Interviewer: How does a small helical binder cover a site that mixes greasy side chains, clustered charges and exposed loop backbone?

Designer: That is the problem this SMI1/KNR4 family protein from Bacteroidaceae poses. Burying nonpolar surface is generally favorable, but polar groups that lose their water need new partners. Every structure here is computed, and each effect comes from comparing predicted interfaces, not from measurement.

Interviewer: The target sequence is: MNATNFVKTFIEITPTKKDYQEKAPDLDSIIDILVNNHKIGKKNVHTDVPEKDAILDLIFNYDVSSLEIQNFKFNKEDDVTENDNFIFVGWEEAFPFAISKQTGEIVETDWGTPDYIVNYLAKDQESFLEALIELEKLDQKRLFDSITDEEEDEVAKKIQSIIGGEKYQLYQ

The starting minibinder, 66 residues long, is: GLTPEQRMQGLERYQNQLAVIRQKFADLGDVYDNGELTLDEMRKKAHELKAEHLAAKEGFYEYRKL

Co-folded model of the target and the binder:
């Protein structure tokens, strides 16, 4: 999934404030937070990024400052850092995640030792974005109490396949 | 199922758990930066906090299913 399709799909599936009020009225105290954590803005500036570099394209060409999916947050363009091995593009809570320059894999590193890989998240940037869409859909169904344990298992298998098999772990 | 009050209590409990866990991560960072932990000790504690975070999230969703 390239960045353009990720943004289009994410906007299409994102619940509105009215959806939250109707489907989860008990969350009324946090609805504005939920809405504000699910925004992807446009930028008026274009950075030429290869289409296969879907995460970088998203960060450089869209406003992701108000986007959080299951504690995954992307760095703003100005906050992207890199070393010889990794391009650091975001955080899962307190754990940075990065693109491996050698393999193209998406990895999670140790915040105290940024060269140490603690987890393999996805085989490439496009698979990572595709998996986040499935994770967002799952998160909404869990929040709205509209999914069975069996359906959750099927989504977990789908995510596992998207990210590249048993080496990778994105959904827990 | 749960009453609206019980669902709100579950949400408040989860929010409080997250706040405590986030503070523990910040404190761990300070302790490590001060040289009070080896790298291996810091790494072990960080993974324990990540597990605690996952357990809090799973507990929240399981509570909502009641």
């Amino acid at each position: 999934m390239n960045a353009t399709n990720f943004v289009k799909t994410f906007i299409e599936i994102t619940p509105t404030k009215k959806d939250y009020q109707e489907k989860a009225p008990d969350l009324d105290s946090i609805i504005d937070i939920l809405v504000n954590n699910h925004k992807i803005g446009k930028k008026n500036v274009h950075t030429d990024v290869p289409e296969k570099d879907a995460i970088l394209d998203l960060i450089f060409n869209y406003d992701v400052s108000s986007l959080e999916i299951q504690n995954f947050k992307f760095n703003k363009e100005d906050d992207v850092t890199e070393n010889d091995n990794f391009i650091f593009v975001g955080w899962e809570e307190a754990f940075p995640f990065a693109i491996s320059k050698q393999t193209g894999e998406i990895v999670e590193t140790d915040w105290g030792t940024p060269d140490y890989i603690v987890n393999y998240l996805a085989k490439d940037q496009e698979s990572f974005l595709e998996a986040l869409i499935e994770l967002e859909k799952l998160d909404q169904k869990r929040l709205f109490d509209s999914i069975t344990d069996e359906e959750e298992d099927e989504v977990a298998k789908k995510i596992q396949s998207i990210i590249g098999g048993e080496k990778y772990q994105l959904y827990q | 199922g749960l009453t609206p009050e019980q669902r709100m209590q579950g949400l408040e409990r989860y929010q409080n758990q997250l706040a405590v866990i986030r503070q523990k991560f910040a404190d761990l960072g300070d302790v490590y930066d001060n040289g009070e932990l080896t790298l291996d000790e810091m790494r072990k504690k960080a993974h324990e906090l990540k597990a605690e975070h996952l357990a809090a999230k799973e507990g929240f969703y399981e509570y909502r299913k009641l």

Is there any binding penalty from R to Q at position 7, in the binder's first helix?

Designer: Yes, a predicted penalty. The binder cannot be placed reliably on the target with either residue, so contacts offer no explanation. The starting design remains the running best.

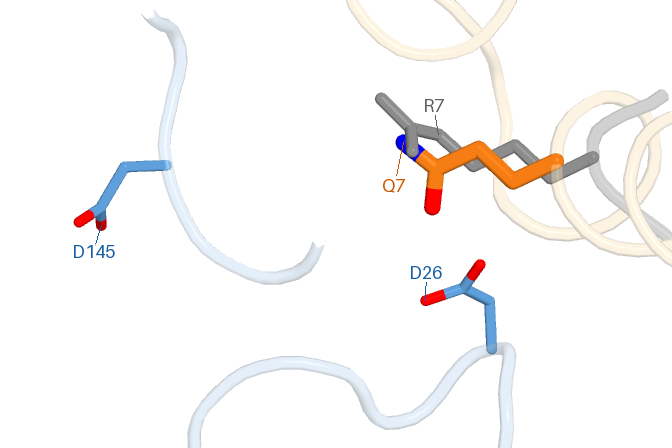
R to Q at position 7 with target D26 and D145, showing the old side chain in gray, the new in orange and target residues in blue. These views use one predicted model apiece and draw its polar contacts as dashes; the text counts only contacts that most of the models share.

Interviewer: Explain what Q to Y at position 15, in the same helix, does to binding.

Designer: It greatly enhances predicted binding. Where the placement was uncertain, the binder now has a defined position, with its Y15 against target I30 and I33. The broad ring probably covers these helical isoleucines better than a polar amide can. This mutant becomes the running best.

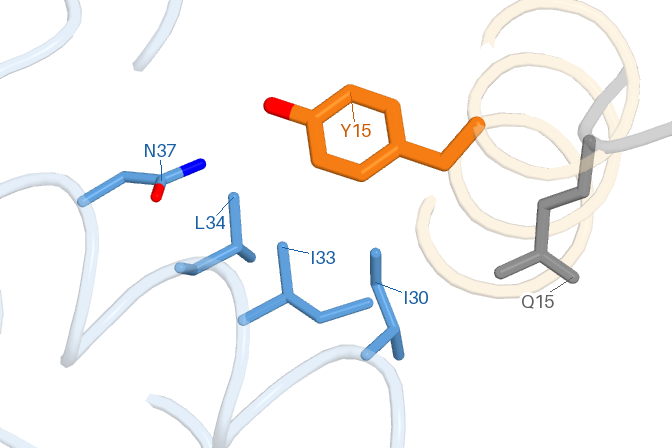
Q to Y at position 15, with target I30, I33, L34 and N37.

Interviewer: On that background, is binding lower or higher after R to Q at position 7?

Designer: Lower, in the prediction. Binder R7 rests against target L143 and hydrogen bonds to S146 and the backbone of D145. Glutamine keeps L143 but bonds to the backbone of R142 instead. Binder H53 also loses its packing against target N71, and binder Y61 its contacts with Q70 and R142. Arginine's reach into that loop may help seat both helices, and R7 stays.

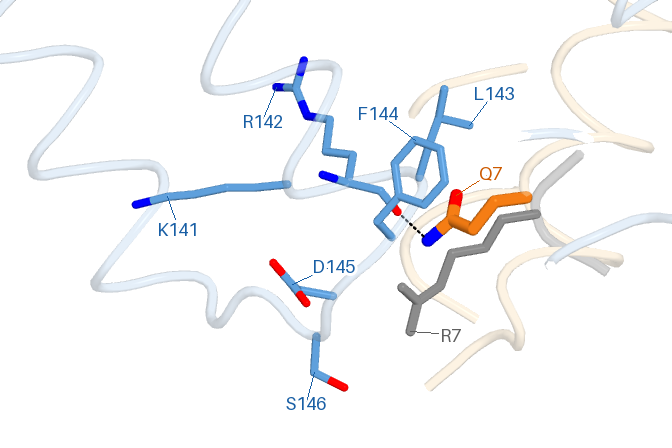
R to Q at position 7, with the target stretch from K141 to S146.

Interviewer: Is binding enhanced by R to Y at position 22, further along the first helix?

Designer: No, it is predicted to be sharply diminished. Binder R22 forms salt bridges with target E68 and E93, despite the positive K73 nearby. With tyrosine, the binder no longer has a reliable placement. I infer that these acids need a positive partner, which a neutral ring cannot supply. R22 stays.

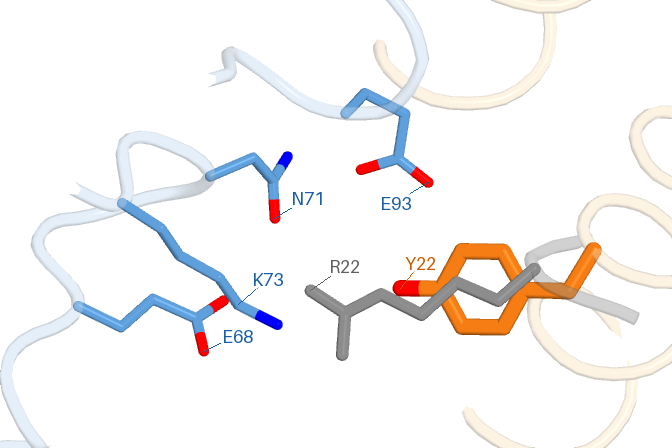
R to Y at position 22, with target E68, N71, K73 and E93.

Interviewer: Any penalty from Y to L at position 15 together with G to M at position 29?

Designer: Yes, modelled binding is weaker. Leucine keeps target I30 but misses I33. Later in the first helix, methionine lies against target W111, which glycine only grazes, yet binder F25 and L28 both lose W111, and F25 also loses F95. Methionine may displace its neighbors while leucine covers too little, but their effects cannot be separated. Neither is kept.

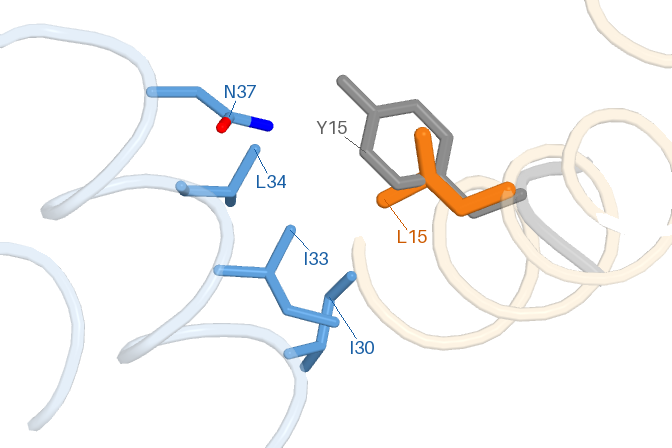
Y to L at position 15, with target I30, I33, L34 and N37.

Interviewer: What does E to H at position 58, in the second helix, do to binding?

Designer: It enhances computed binding. The glutamate has no lasting partner, whereas histidine hydrogen bonds to the backbone of target Q172. Binder K57 gains a bond to that backbone too, although binder M8 loses target L143. Securing this end of the target chain plausibly outweighs the loss. H58 joins the running best.

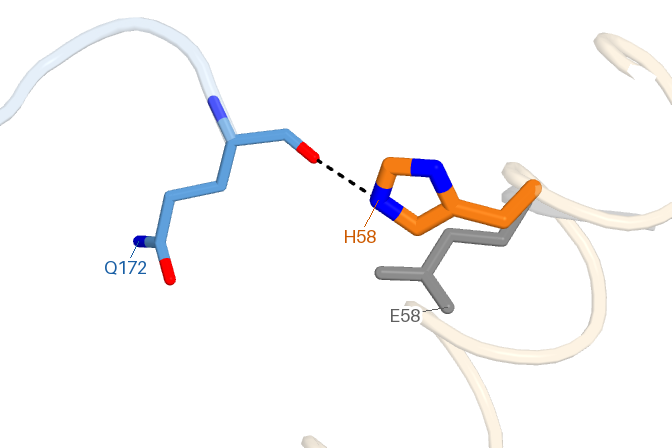
E to H at position 58, with target Q172.

Interviewer: Is binding lower or higher after H to V at position 53, also in the second helix?

Designer: Higher, as modelled. Histidine lies against target N71 and hydrogen bonds to it, while valine only brushes N71 and E93. Binder K57 now bonds to N71 in place of the Q172 backbone. The smaller side chain may make room for lysine, so giving up a hydrogen bond need not hurt. V53 is carried forward.

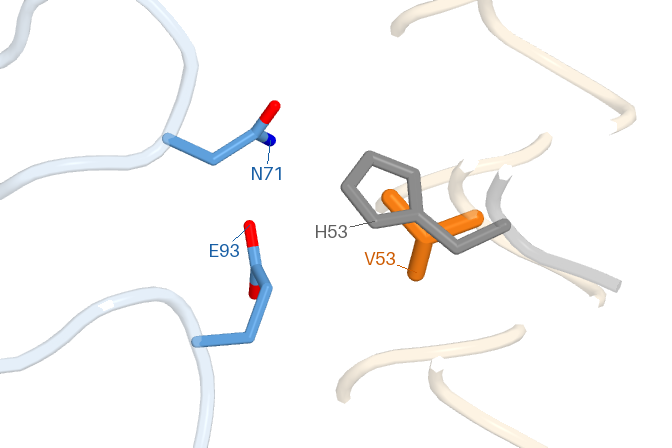
H to V at position 53, with target N71 and E93.

Interviewer: Is binding enhanced by E to Q at position 12 with Y to Q at position 61?

Designer: No, the prediction has it diminished. In the first helix, Q12 keeps contact with target I30 and adds a bond to its backbone. In the second, Q61 still touches target R142 but lacks tyrosine's hydrogen bond to Q70. That loss is a possible cause, though this mutant isolates neither substitution. Both are dropped.

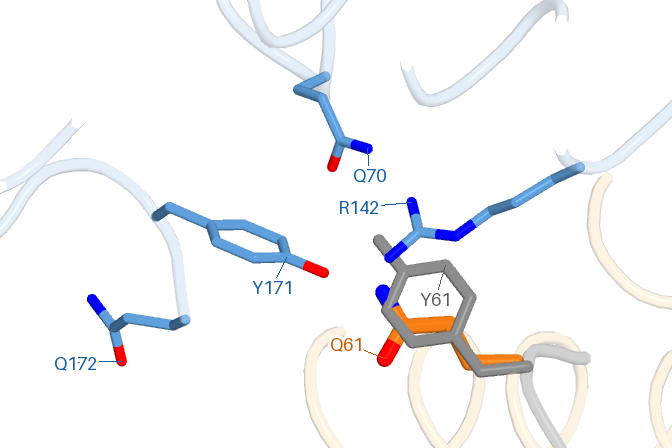
Y to Q at position 61, with target Q70, R142, Y171 and Q172.

Interviewer: Any penalty from L to I at position 28, in the first helix?

Designer: None predicted, and no bonus either. Both isomers sit against target W111, whose broad ring seems to accept either branching pattern. The running best keeps L28.

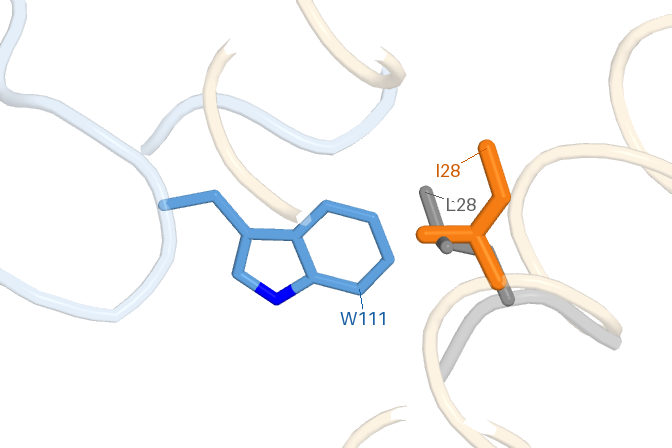
L to I at position 28, with target W111.

Interviewer: Explain what P to S at position 4 does to binding.

Designer: It leaves expected binding about unchanged. At the start of the first helix, either residue touches target K23. Serine adds a hydrogen bond to the backbone of target L143, which perhaps only replaces one to water. P4 stays.

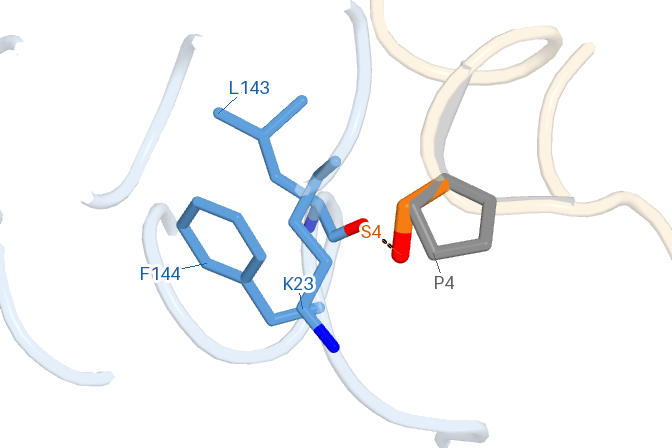
P to S at position 4, with target K23, L143 and F144.

Interviewer: Is binding lower or higher after E to D at position 36 and K to R at position 50?

Designer: Neither; it is computed to be essentially the same. Position 36, in the binder's loop, has no stable target contact with either acid. In the second helix, arginine reproduces lysine's salt bridges to target E92 and E108 and its contact with F95. Either long, positive side chain appears to serve, and the running best is unchanged.

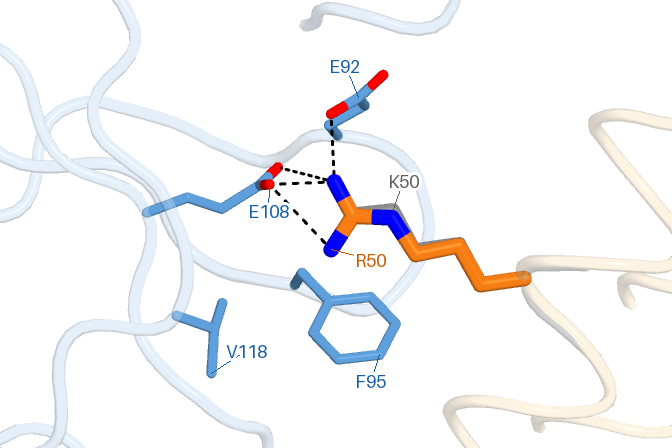
K to R at position 50, with target E92, F95, E108 and V118.

Interviewer: Is binding enhanced by Q to E at position 9 with K to R at position 65?

Designer: No, predicted binding is essentially unaltered. Binder position 9 leans on target L27 either way. At the end of the second helix, arginine keeps the salt bridge to target D149 and adds E152, but charge pairs at an edge may be screened by water. Neither substitution is retained.

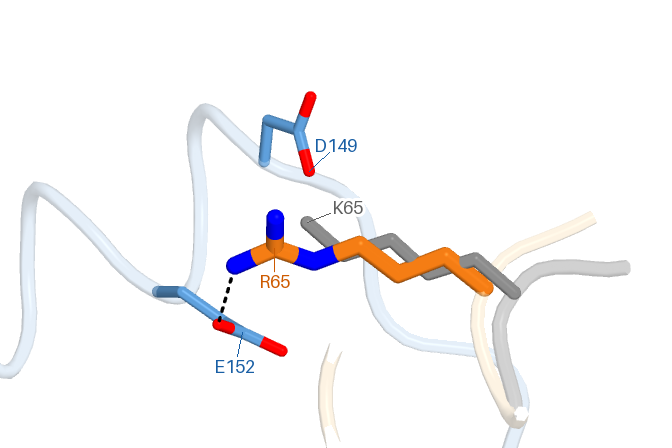
K to R at position 65, with target D149 and E152.

Interviewer: Any penalty from F to I at position 25, in the first helix?

Designer: None in the model, and no bonus. Phenylalanine meets target E93, A94, F95 and W111, and isoleucine keeps all but F95. Binder A46 loses W111, while binder R22 gains packing against target E93 and binder R43 a hydrogen bond to T113. These shifts may cancel. F25 stays.

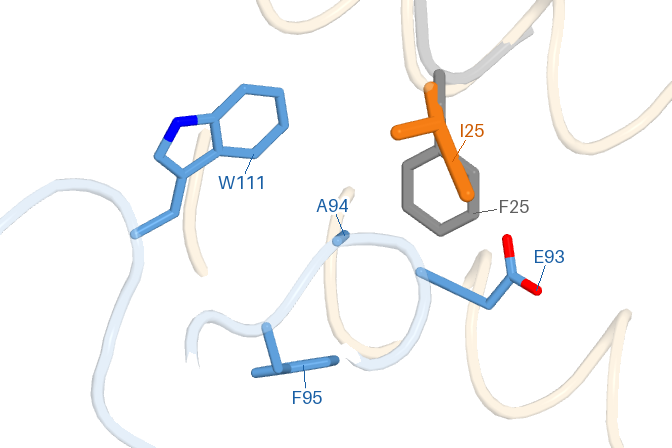
F to I at position 25, with target E93, A94, F95 and W111.

Interviewer: What do Y to T at position 15 and F to Y at position 25 do together?

Designer: They severely impair predicted binding. Threonine loses target I30 and only skims I33. Y25 keeps target E93 and A94 but loses F95 and W111. Binder Y14 also loses its bond to N71, and binder A46 its contact with W111. Uncovering both nonpolar patches probably explains the drop, though each substitution's share is unknown. Neither is kept.

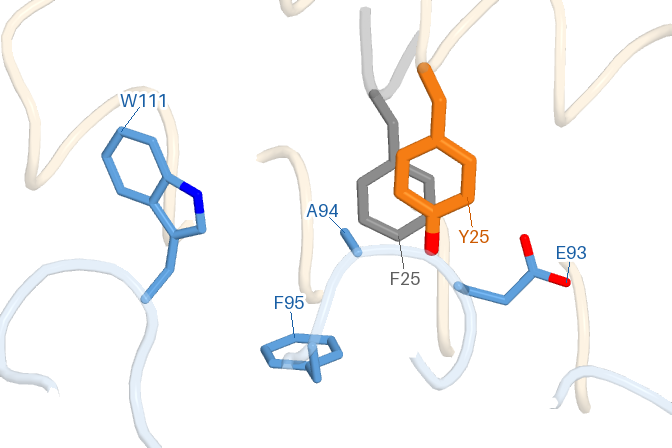
F to Y at position 25, with target E93, A94, F95 and W111.

Interviewer: Is binding lower or higher after E to Y at position 5 and R to V at position 64?

Designer: Higher, by prediction. Early in the first helix, E5 touches target A24 but sits near the similarly charged D26. Tyrosine spreads over A24, P25 and L27 and hydrogen bonds to D26. Late in the second, valine gives up arginine's salt bridge to target E152 but keeps touching R142 without bringing a positive charge close.

Elsewhere, binder M8 trades target I31 for L34, H58 settles against target Q172, and E62 comes near the target's negative D149. Reduced repulsion at the substituted positions and broader packing may both help, but the credit belongs to the pair. Both enter the running best.

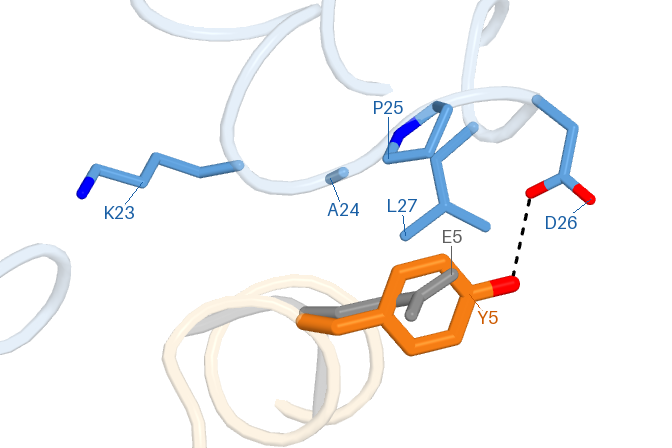
E to Y at position 5, with target K23, A24, P25, D26 and L27.

Interviewer: Is binding enhanced by Q to E at position 9 with H to R at position 58?

Designer: No, it is modelled as essentially unaltered. Binder position 9 again keeps target L27. Arginine preserves the bond to the target's Q172 backbone without histidine's packing, and binder L39 loses target T113. A hydrogen bond donor may be enough at position 58. The running best stands.

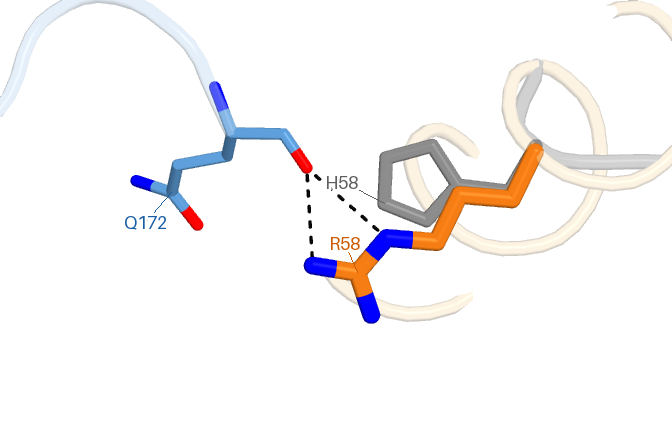
H to R at position 58, with target Q172.

Interviewer: Any penalty from Y to R at position 61?

Designer: None expected, nor any gain. Arginine loses the bond to target Q70 and brings like charge to R142, which it still touches. It also reaches target Y171 and bonds to the backbone of Q172, which may compensate. Y61 stays.

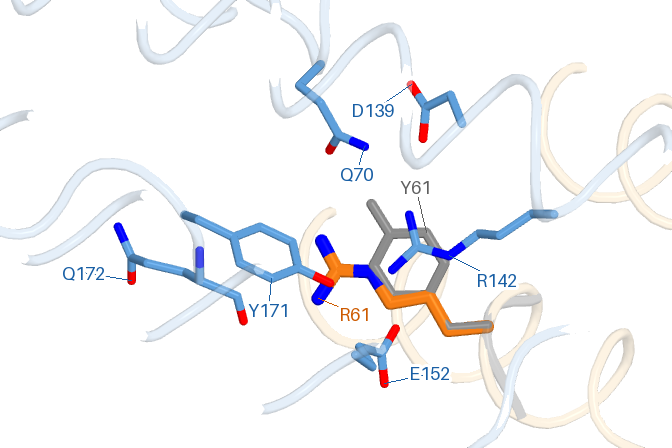
Y to R at position 61, with target Q70, D139, R142, E152, Y171 and Q172.

Interviewer: Which design ranks highest overall?

Designer: The one that brings Y5, Y15, V53, H58 and V64 to the starting sequence. Its predicted binding is far better than the start's, and its interface is confidently modelled.

Its sequence is: GLTPYQRMQGLERYYNQLAVIRQKFADLGDVYDNGELTLDEMRKKAHELKAEVLAAKHGFYEYVKL

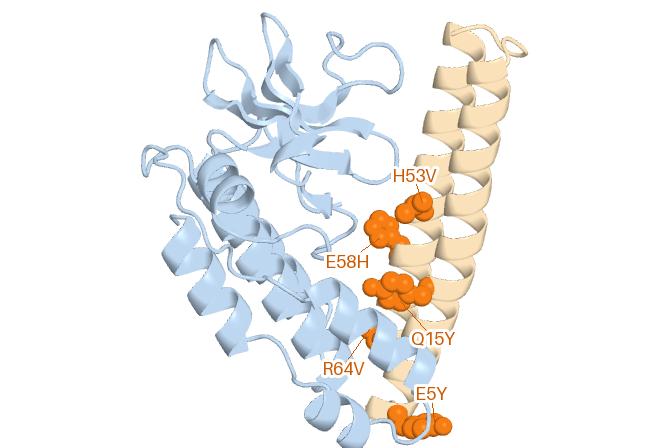
The final complex, with the target pale blue, the binder pale orange and side chains that differ from the start as orange spheres.

Interviewer: So what does this target want from a binder?

Designer: The predictions most clearly favor a broad aromatic side chain at binder position 15, over target I30, I33 and L34, and arginine at 22, paired with E68 and E93. They also favor arginine at 7, reaching the backbone of target D145.

Around target W111, they accept phenylalanine or isoleucine at binder position 25 and leucine or isoleucine at 28. On the second helix, they favor compact valine at 53 and a hydrogen bond donor at 58, while allowing lysine or arginine at 50 and tyrosine or arginine at 61. Tyrosine at 5 with valine at 64 is preferred to like charges facing target D26 and R142.

They argue against glutamine at binder position 7 or 15 and tyrosine at 22. Leucine or threonine at 15 and glutamine at 61 are also suspect, though each appears only alongside another substitution. An added hydrogen bond or salt bridge near the ends of the binder need not raise predicted affinity, so the priority is to keep the target's nonpolar patches covered and its E68 and E93 paired with a positive charge.